The target was a DUF4037 domain-containing protein from Candidatus Bathyarchaeota archaeon.

Target sequence: MVMDLSNVSAKLYGFISNLSSQLDLKIHLWSCRQVKYSPLTPKVVTLYNVLNNSLEVFVDVDNSNEEIIALSLTHWLSAHYGYPRLIPRDPMNFLEVYICTSLNTFTLSYWIYNRLIEFGFDINNAFESELKSIIEELSRENPYMECTGEIRDFEILFNALSYLLISKYFKSILRASVAEKLEELGSILNQKYIKRLKEAEEIFQNIVKYNLNNPDDIEKLLYELFRKIASKFNLKVEE

Starting minibinder: MILKLIIVKKRLAEEVKDDPELMEVLKEAIRLSAAGGKGVNINFEYAEEIKNDPKKAEALKKIKDKILELFGFEYEE

Modelled complex:
């Protein structure tokens, strides 16, 4: 069912209208539910419909909120503002696709979160949802059991990078309940995944030399991270 | 979560591996998704190519229907 925009908050409606105008594309929201809940399932899935020139936004109405919807949509603004993205050379090399997608998301996160804050969203609601899902999965005896060891290792590394980013740049605006979840994630990483946390810390120290609001700096950072990650996971580096 | 999206794309590729039309549309869909709507001109060229090829347009519809199934989503009435 297409979600009636009159049933979303005035803030979200205004955000969607503004985004649709900036990107010159339609945005369609769809109300969905998970058949079987999983913390791995995204709470919002956005697919570009090339036939209609529209973003089709599938919302898990039980587990999502307006901040998560807005966060998902803000990723699409980065190209409009000149931010680069890695495009996988082989779309059937799923490790490459995953690394490219993850690095694009990570390097743009600072800019994206600040755009949400600037528009008036309470980023705490998005952080709380993301941290809850990560903590839920990492607390399992065998997290990411469906994945190869390389993909599982990279996902844990990516979670550690996300933890460090929020801790470094957004800690002062966290409400107590969200700060507690961030500390819980840090504790899990330190107790169970210390090697991945140390690797993430090493990677993260290079970020401070970049202006994360500058597309040229994001480009340099993106290629630096891709080269490091590709070498670590034995992925060929070209360009 | 990005990981689940990759898992879904991998499963979709396995399900359509013996259909060259669906496989080609899937490859293009993955490239378009990674581009994140880069520049209107790039998206416009892809849109015109797919709109003008009925086989690709139908294949894209099938892929999109399958993606929701693989995520385990159902529409709310």
């Amino acid at each position: 069912m297409v979600m009636d925009l009159s049933n979303v908050s005035a803030k979200l409606y205004g955000f969607i209208s503004n985004l649709s105008s900036q990107l010159d594309l339609k945005i369609h929201l769809w109300s969905c539910r998970q058949v079987k809940y999983s913390p791995l399932t995204p709470k919002v899935v956005t697919l570009y419909n090339v036939l209609n020139n529209s973003l089709e936004v599938f919302v898990d109405v039980d587990n999502s909120n307006e901040e998560i919807i807005a966060l998902s949509l803000t990723h699409w603004l980065s190209a409009h503002y000149g931010y680069p993205r890695l495009i996988p050379r082989d779309p059937m090399n799923f490790l490459e696709v995953y690394i490219c997608t993850s690095l694009n998301t990570f390097t743009l996160s600072y800019w994206i979160y600040n755009r949400l804050i600037e528009f008036g969203f309470d980023i705490n609601n998005a952080f709380e949802s993301e941290l809850k899902s990560i903590i839920e999965e990492l607390s399992r005896e065998n997290p990411y059991m469906e994945c190869t060891g390389e993909i599982r290792d990279f996902e844990i590394l990516f979670n550690a990078l996300s933890y460090l980013l929020i801790s470094k740049y957004f800690k002062s605006i966290l409400r107590a309940s969200v700060a507690e979840k961030l500390e819980e994630l840090g504790s899990i990483l330190n107790q169970k995944y210390i090697k991945r946390l140390k690797e993430a810390e090493e990677i993260f120290q290079n970020i401070v030399k970049y202006n994360l609001n500058n597309p040229d700096d994001i480009e340099k950072l993106l290629y630096e991270l891709f080269r490091k990650i590709a070498s670590k996971f034995n992925l060929k580096v070209e360009e | 979560m990005i990981l689940k999206l990759i898992i879904v794309k991998k499963r979709l590729a396995e399900e359509v591996k013996d259909d060259p039309e669906l496989m080609e549309v899937l490859k293009e869909a993955i490239r378009l998704s990674a581009a994140g709507g880069k520049g209107v001109n790039i998206n416009f060229e892809y849109a015109e190519e797919i709109k003008n090829d009925p086989k690709k347009a139908e294949a894209l519809k099938k892929i999109k229907d399958k993606i929701l199934e693989l995520f385990g989503f159902e529409y709310e009435e």

All structures and binding outcomes here were predicted by computer, and none was measured.

F71Y with F73Y: no real change in predicted binding. Both binder rings kept their target partners, Tyr71 against Pro42 and Val45, and Tyr73 among Cys32, Gln34, Thr41, Val45 and Phe58. Tyr73 also formed hydrogen bonds to the target backbone at Pro42 and Lys43, but a hydroxyl must give up water to make such bonds, which may have offset the gain. The starting design remained the incumbent.

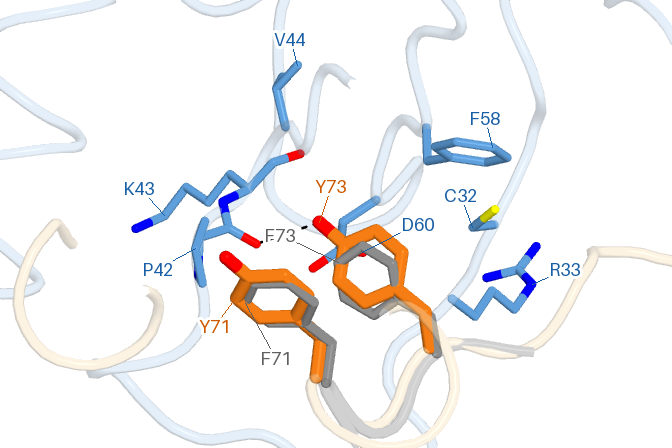
F71Y and F73Y near target Cys32, Pro42, Lys43 and Phe58, with old side chains gray, new ones orange and target residues blue. These views use one predicted model apiece and draw its polar contacts as dashes; the description keeps to bonds found in a majority of the models.

The predicted consequence of I6K, A47I, L60W and F73T was greatly weakened binding. The mutant could not be placed reliably, so its contacts were unknown. In the incumbent, Ile6 had rested on target Phe94, Val97 and Tyr98, Ala47 had met Val50, and Leu60 had only grazed the target. A charge at position 6 and the loss of the well-surrounded ring at 73 were plausible causes, though neither was isolated.

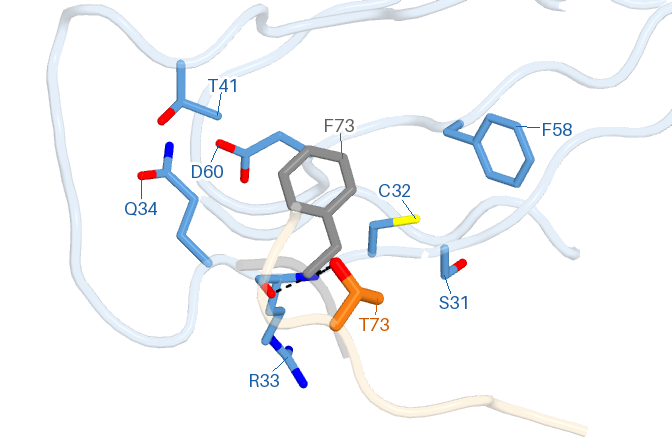
F73T beside target Cys32, Gln34, Thr41 and Phe58.

With A13P, G37L, E74Y and E76D, predicted affinity fell far below the incumbent's, again without a trustworthy pose. Ala13 had touched target Phe94 from the first helix, where proline would disrupt backbone hydrogen bonding. Gly37 lay in a loop skimming target Trp76 and Ala79, while Glu74 and Glu76 paired their backbones with the target strand at Arg33 and Ser31. Any of the edits could have contributed.

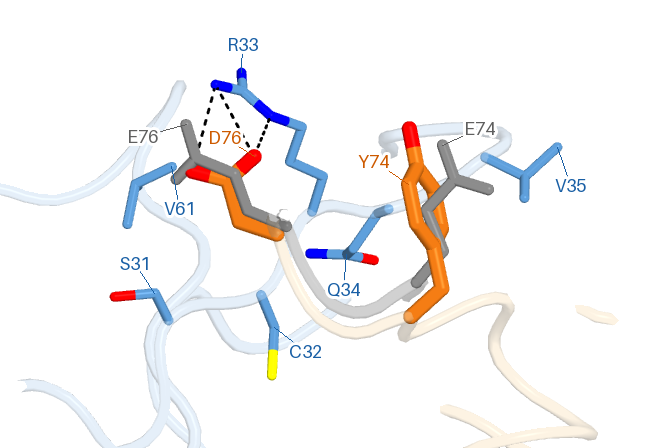
E74Y and E76D beside target Ser31, Arg33 and Val35.

Once G37V and G72Q were in the sequence, predicted affinity was lower, and the binder's placement was uncertain. Gly72 had made a backbone hydrogen bond with target Val35, just ahead of the binder's terminal strand. Both edits removed loop glycines, which can adopt backbone angles that other residues resist, so loop strain was a reasonable guess.

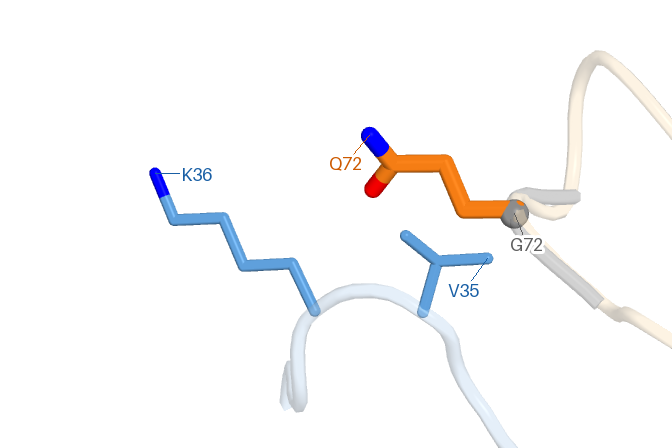
G72Q near target Val35 and Lys36.

After K9F, G36Q, V40G and F71Y, the binder was predicted to hold the target far more tightly than the incumbent did. Phe9 replaced a lysine against target Phe94, bringing aromatic rings together. At the end of the second helix, Gln36 made a backbone hydrogen bond to target Arg85, which Gly36 had merely brushed, and nearby Ala34 gained one to target Asn104. Gly40 lightly approached target Ala79, and Tyr71 kept the old ring's contacts. No edit could be credited alone, and all four passed into the new incumbent.

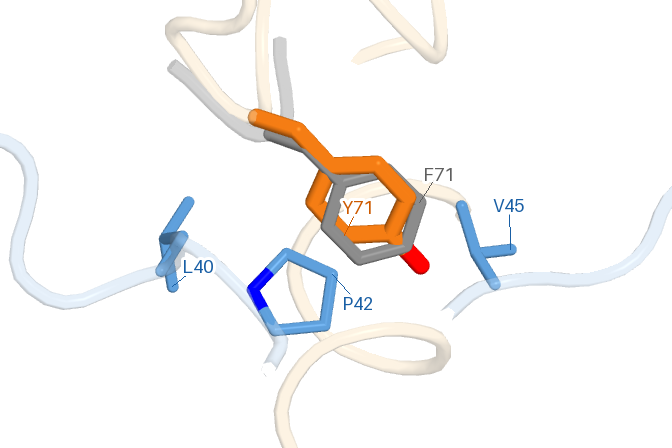
F71Y beside target Leu40, Pro42 and Val45.

A note on I2L, K4E, M23S and I30L: predicted binding went down sharply. In the first helix, Leu2 exchanged target Thr105 for Phe158, and Glu4 added hydrogen bonds to the target backbone at Leu40 and Thr41. In the second, Ser23 lost methionine's contact with target Met92, and Leu30 kept Pro91 but lost Val97. Binder Phe9 also left target Phe94. The new polar bonds apparently could not make up for the lost hydrophobic packing.

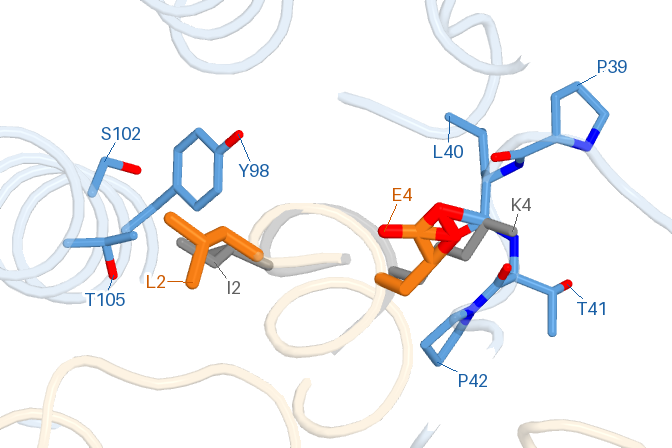
I2L and K4E near target Leu40, Thr41, Tyr98 and Thr105.

L70T: a worse binder, by prediction. Neither side chain at this position in the fourth helix made lasting contact with the target, so direct contacts did not explain the result. Threonine favors helices less than leucine does and may have unsettled the fold. Farther away, binder Ile2 lost target Thr105 and binder Leu3 lost target Glu155.

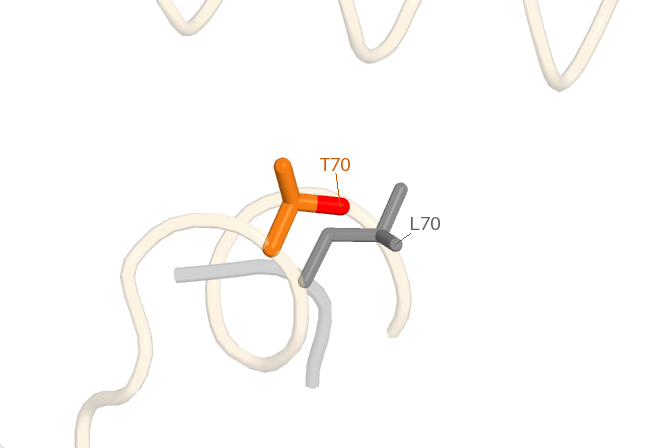
L70T, with no target residue close enough to be drawn.

The consequence of K38R was stronger predicted binding. In the loop after the second helix, Lys38 had hydrogen-bonded to target Asn53. Arg38 instead lay against target Leu71, Ser72 and His75, with a hydrogen bond to Ser72, a salt bridge to Glu130 and a backbone hydrogen bond to Thr105. Neighboring binder residues gained contacts too, suggesting that the whole loop had settled differently. This mutant became the incumbent.

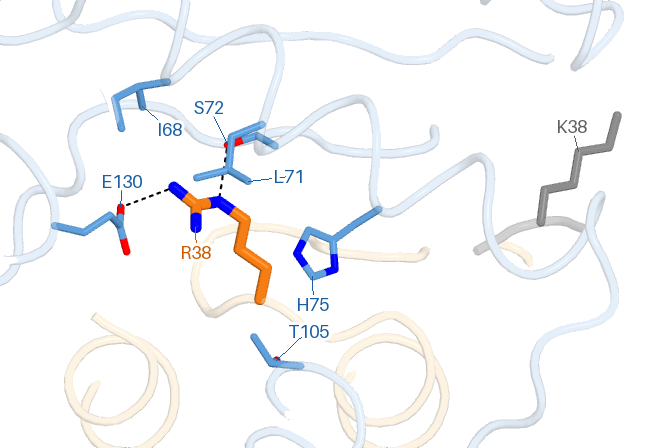
K38R near target Leu71, Ser72, His75, Thr105 and Glu130, with the old binder laid onto the new pose.

With K10R, R31Q, E74K and E76A, modelled affinity was much diminished, although the local contacts gave little reason for it. Arg10 still met target Phe94, Gln31 kept Ile87 and Pro91, and Lys74 preserved the strand pairing. Ala76 even paired with target Ser31, a bond Glu76 no longer made in the incumbent. Removing negative charge beside target Arg33 may have hurt, as may binder Ile2's loss of target Ser102 and Phe158.

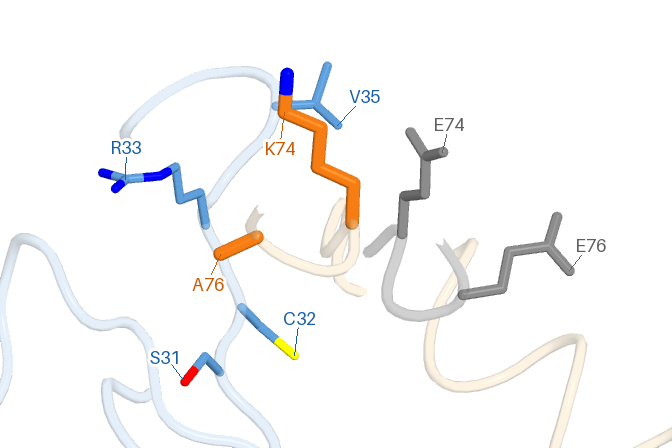
E74K and E76A near target Ser31, Arg33 and Val35, with the old binder laid onto the new pose.

Once I2E was introduced, predicted affinity was lower. Ile2 had fitted among target Tyr98, Thr101, Ser102, Thr105 and Phe158, whereas Glu2 retained only Tyr98 and Thr101. This single edit suggested that the site preferred a hydrophobic side chain to a carboxylate, which is costly to take out of water without a partner.

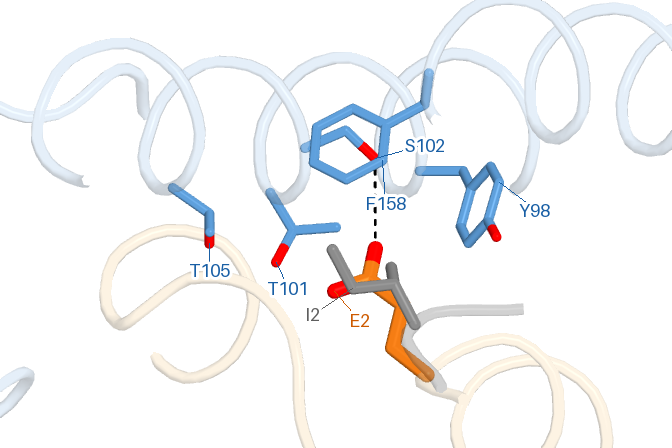
I2E among target Tyr98, Thr101, Ser102, Thr105 and Phe158.

After I6S, the modelled binder held on far more loosely than the incumbent. Small, polar Ser6 still touched target Tyr98 but no longer reached Phe94 or Val97. One helical turn away, binder Ile2 lost target Ser102 and Phe158. So large an effect from one edit implied that Ile6 anchored the first helix on this hydrophobic patch.

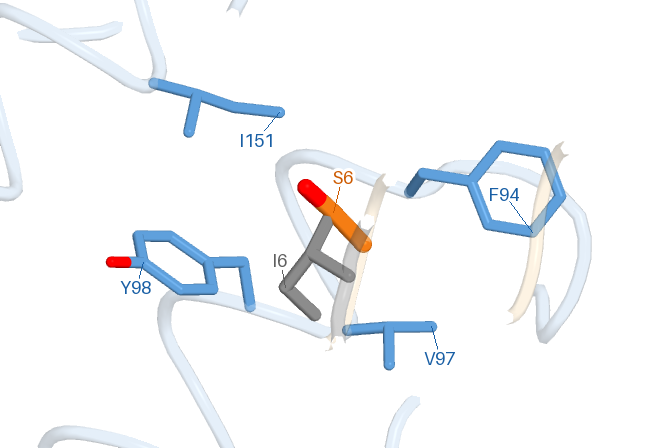
I6S beside target Phe94, Val97, Tyr98 and Ile151.

A note on E74Q: predicted binding stayed put, and the incumbent was kept. Gln74 made the same backbone hydrogen bond with target Arg33 and the same contact with Val35 as glutamate had. Strand pairing relies on main-chain atoms, which probably explained why the negative charge here was dispensable.

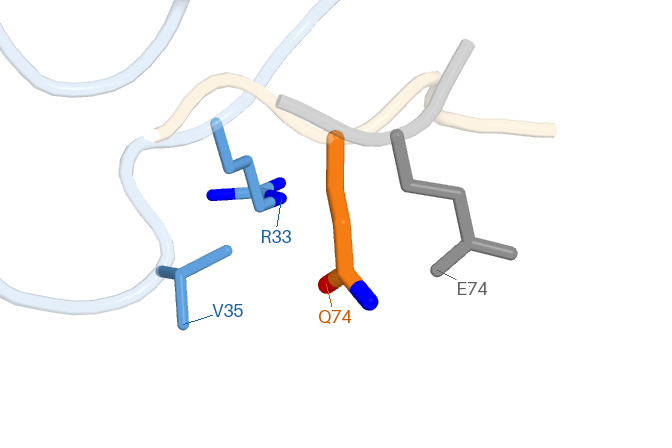
E74Q beside target Arg33 and Val35.

I2Q with L68F: a weaker binder in the prediction. Gln2 abandoned the site around target Tyr98 and Phe158 and touched Pro42 instead. Phe68, in the fourth helix, met target Phe58 just as leucine had. Given the result with I2E, the polar residue at position 2 was the likelier cause, though L68F was not tested alone.

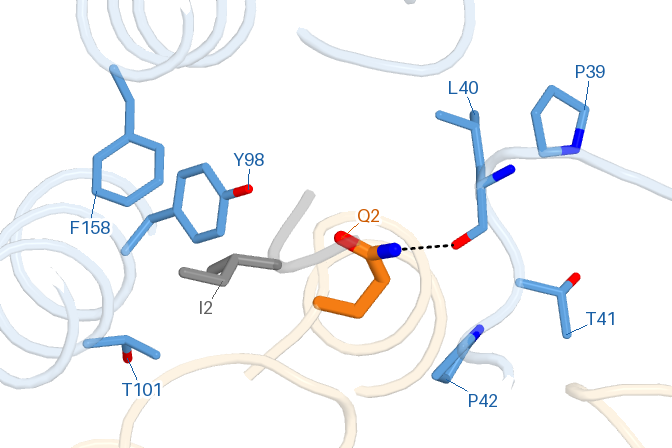
I2Q near target Pro42, Tyr98, Thr101 and Phe158.

The predicted consequence of R38G and Y71F was strengthened binding. Gly38 gave up arginine's side-chain contacts, including the salt bridge to target Glu130, but kept the backbone bond to Thr105. The restored Phe71 stayed against target Pro42 and Val45 and gained backbone hydrogen bonds to Ser38 and Thr41, while binder Arg11 gained contact with target Glu146. The edits could not be separated, but arginine's earlier benefit may have owed more to loop placement than to its salt bridge. Both were carried into the new incumbent.

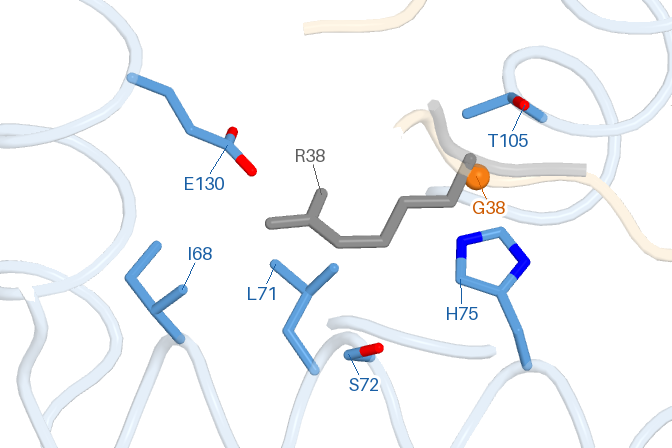
R38G near target Leu71, Ser72, His75, Thr105 and Glu130.

With I6L and I7Y, predicted affinity dropped below the incumbent's. Leu6 kept target Phe94, Val97 and Tyr98. Tyr7 retained Ile7's target partners, Leu40, Tyr144 and Glu146, added Phe94 and Cys147, and hydrogen-bonded to the target backbone. However, binder Phe9 lost target Phe94, and binder Leu3 lost Tyr144. The bulkier ring or the reshaped anchor may have shifted the helix, so that new contacts came at the expense of established ones.

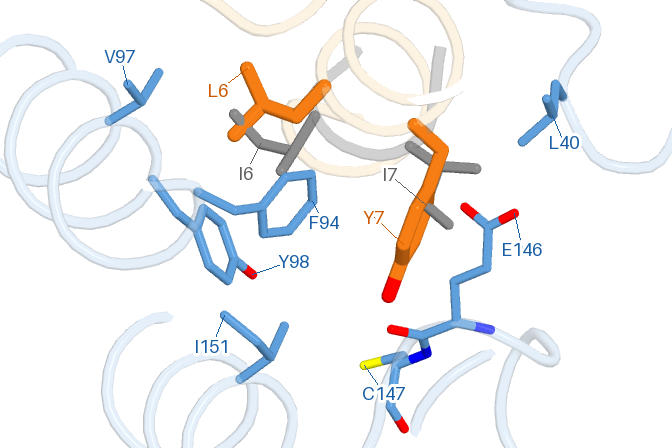
I6L and I7Y near target Leu40, Phe94, Tyr98, Glu146 and Cys147.

Once I7S, R11E, Q36M and E74D were in place, predicted affinity was about the same. Ser7 and Glu11 lost touch with the target, ending Arg11's salt bridge to target Glu146. Met36 lost the bond to target Arg85 but lay against His75, Trp76 and Ala79, and Asp74 kept the strand pairing with Arg33. Either the lost contacts mattered little or the methionine compensated for them. The incumbent stayed.

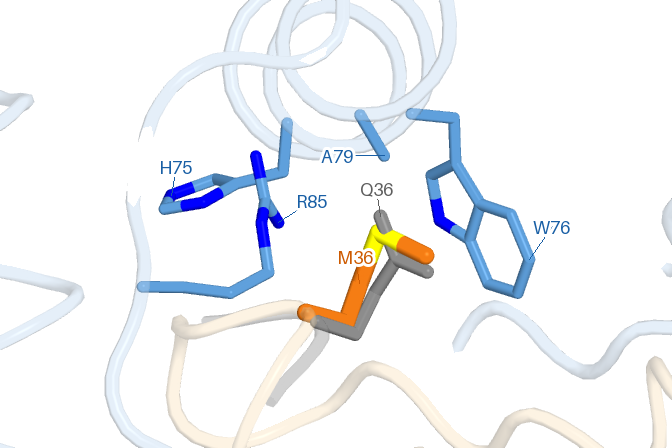
Q36M beside target His75, Trp76, Ala79 and Arg85.

The best design overall was the mutant produced by R38G and Y71F. It differed from the start by K9F, G36Q, K38G and V40G, had a confidently modelled interface, and was predicted to bind far better.

Final sequence: MILKLIIVFKRLAEEVKDDPELMEVLKEAIRLSAAQGGGGNINFEYAEEIKNDPKKAEALKKIKDKILELFGFEYEE

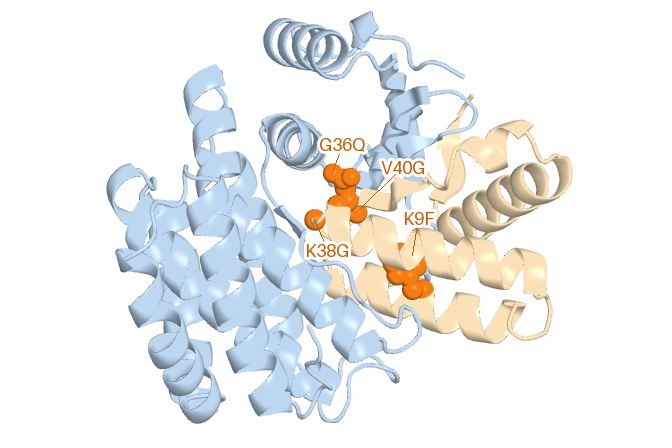
The whole final complex, with the target pale blue, the binder pale orange and side chains that differ from the start as orange spheres.

Above all, the predictions favored hydrophobic side chains on the binder's first helix: isoleucine at 6 against target Phe94, Val97 and Tyr98, and isoleucine at 2 against Tyr98, Thr101 and Phe158. Every mutant with a polar or charged residue at either position fared worse. With less direct evidence, the predictions also supported Phe9 beside target Phe94, Met23 and Ile30 against target Met92 and Val97, and aromatic rings at 71 and 73 near target Pro42, Val45 and Phe58.

Elsewhere, the modelled interface relied heavily on backbone hydrogen bonds. Binder residues 34 to 38 reached target Arg85, Asn104 and Thr105, residues 40 to 44 paired with target Thr46 and Tyr48, and residues 72 and 74 paired with target Val35 and Arg33. Glycine suited positions 38 and 40 in the combinations tried, and position 74 tolerated glutamine. The predictions argued against threonine at 70 and, more tentatively, against replacing the loop glycines at 37 and 72 or trading hydrophobic packing for extra hydrogen bonds.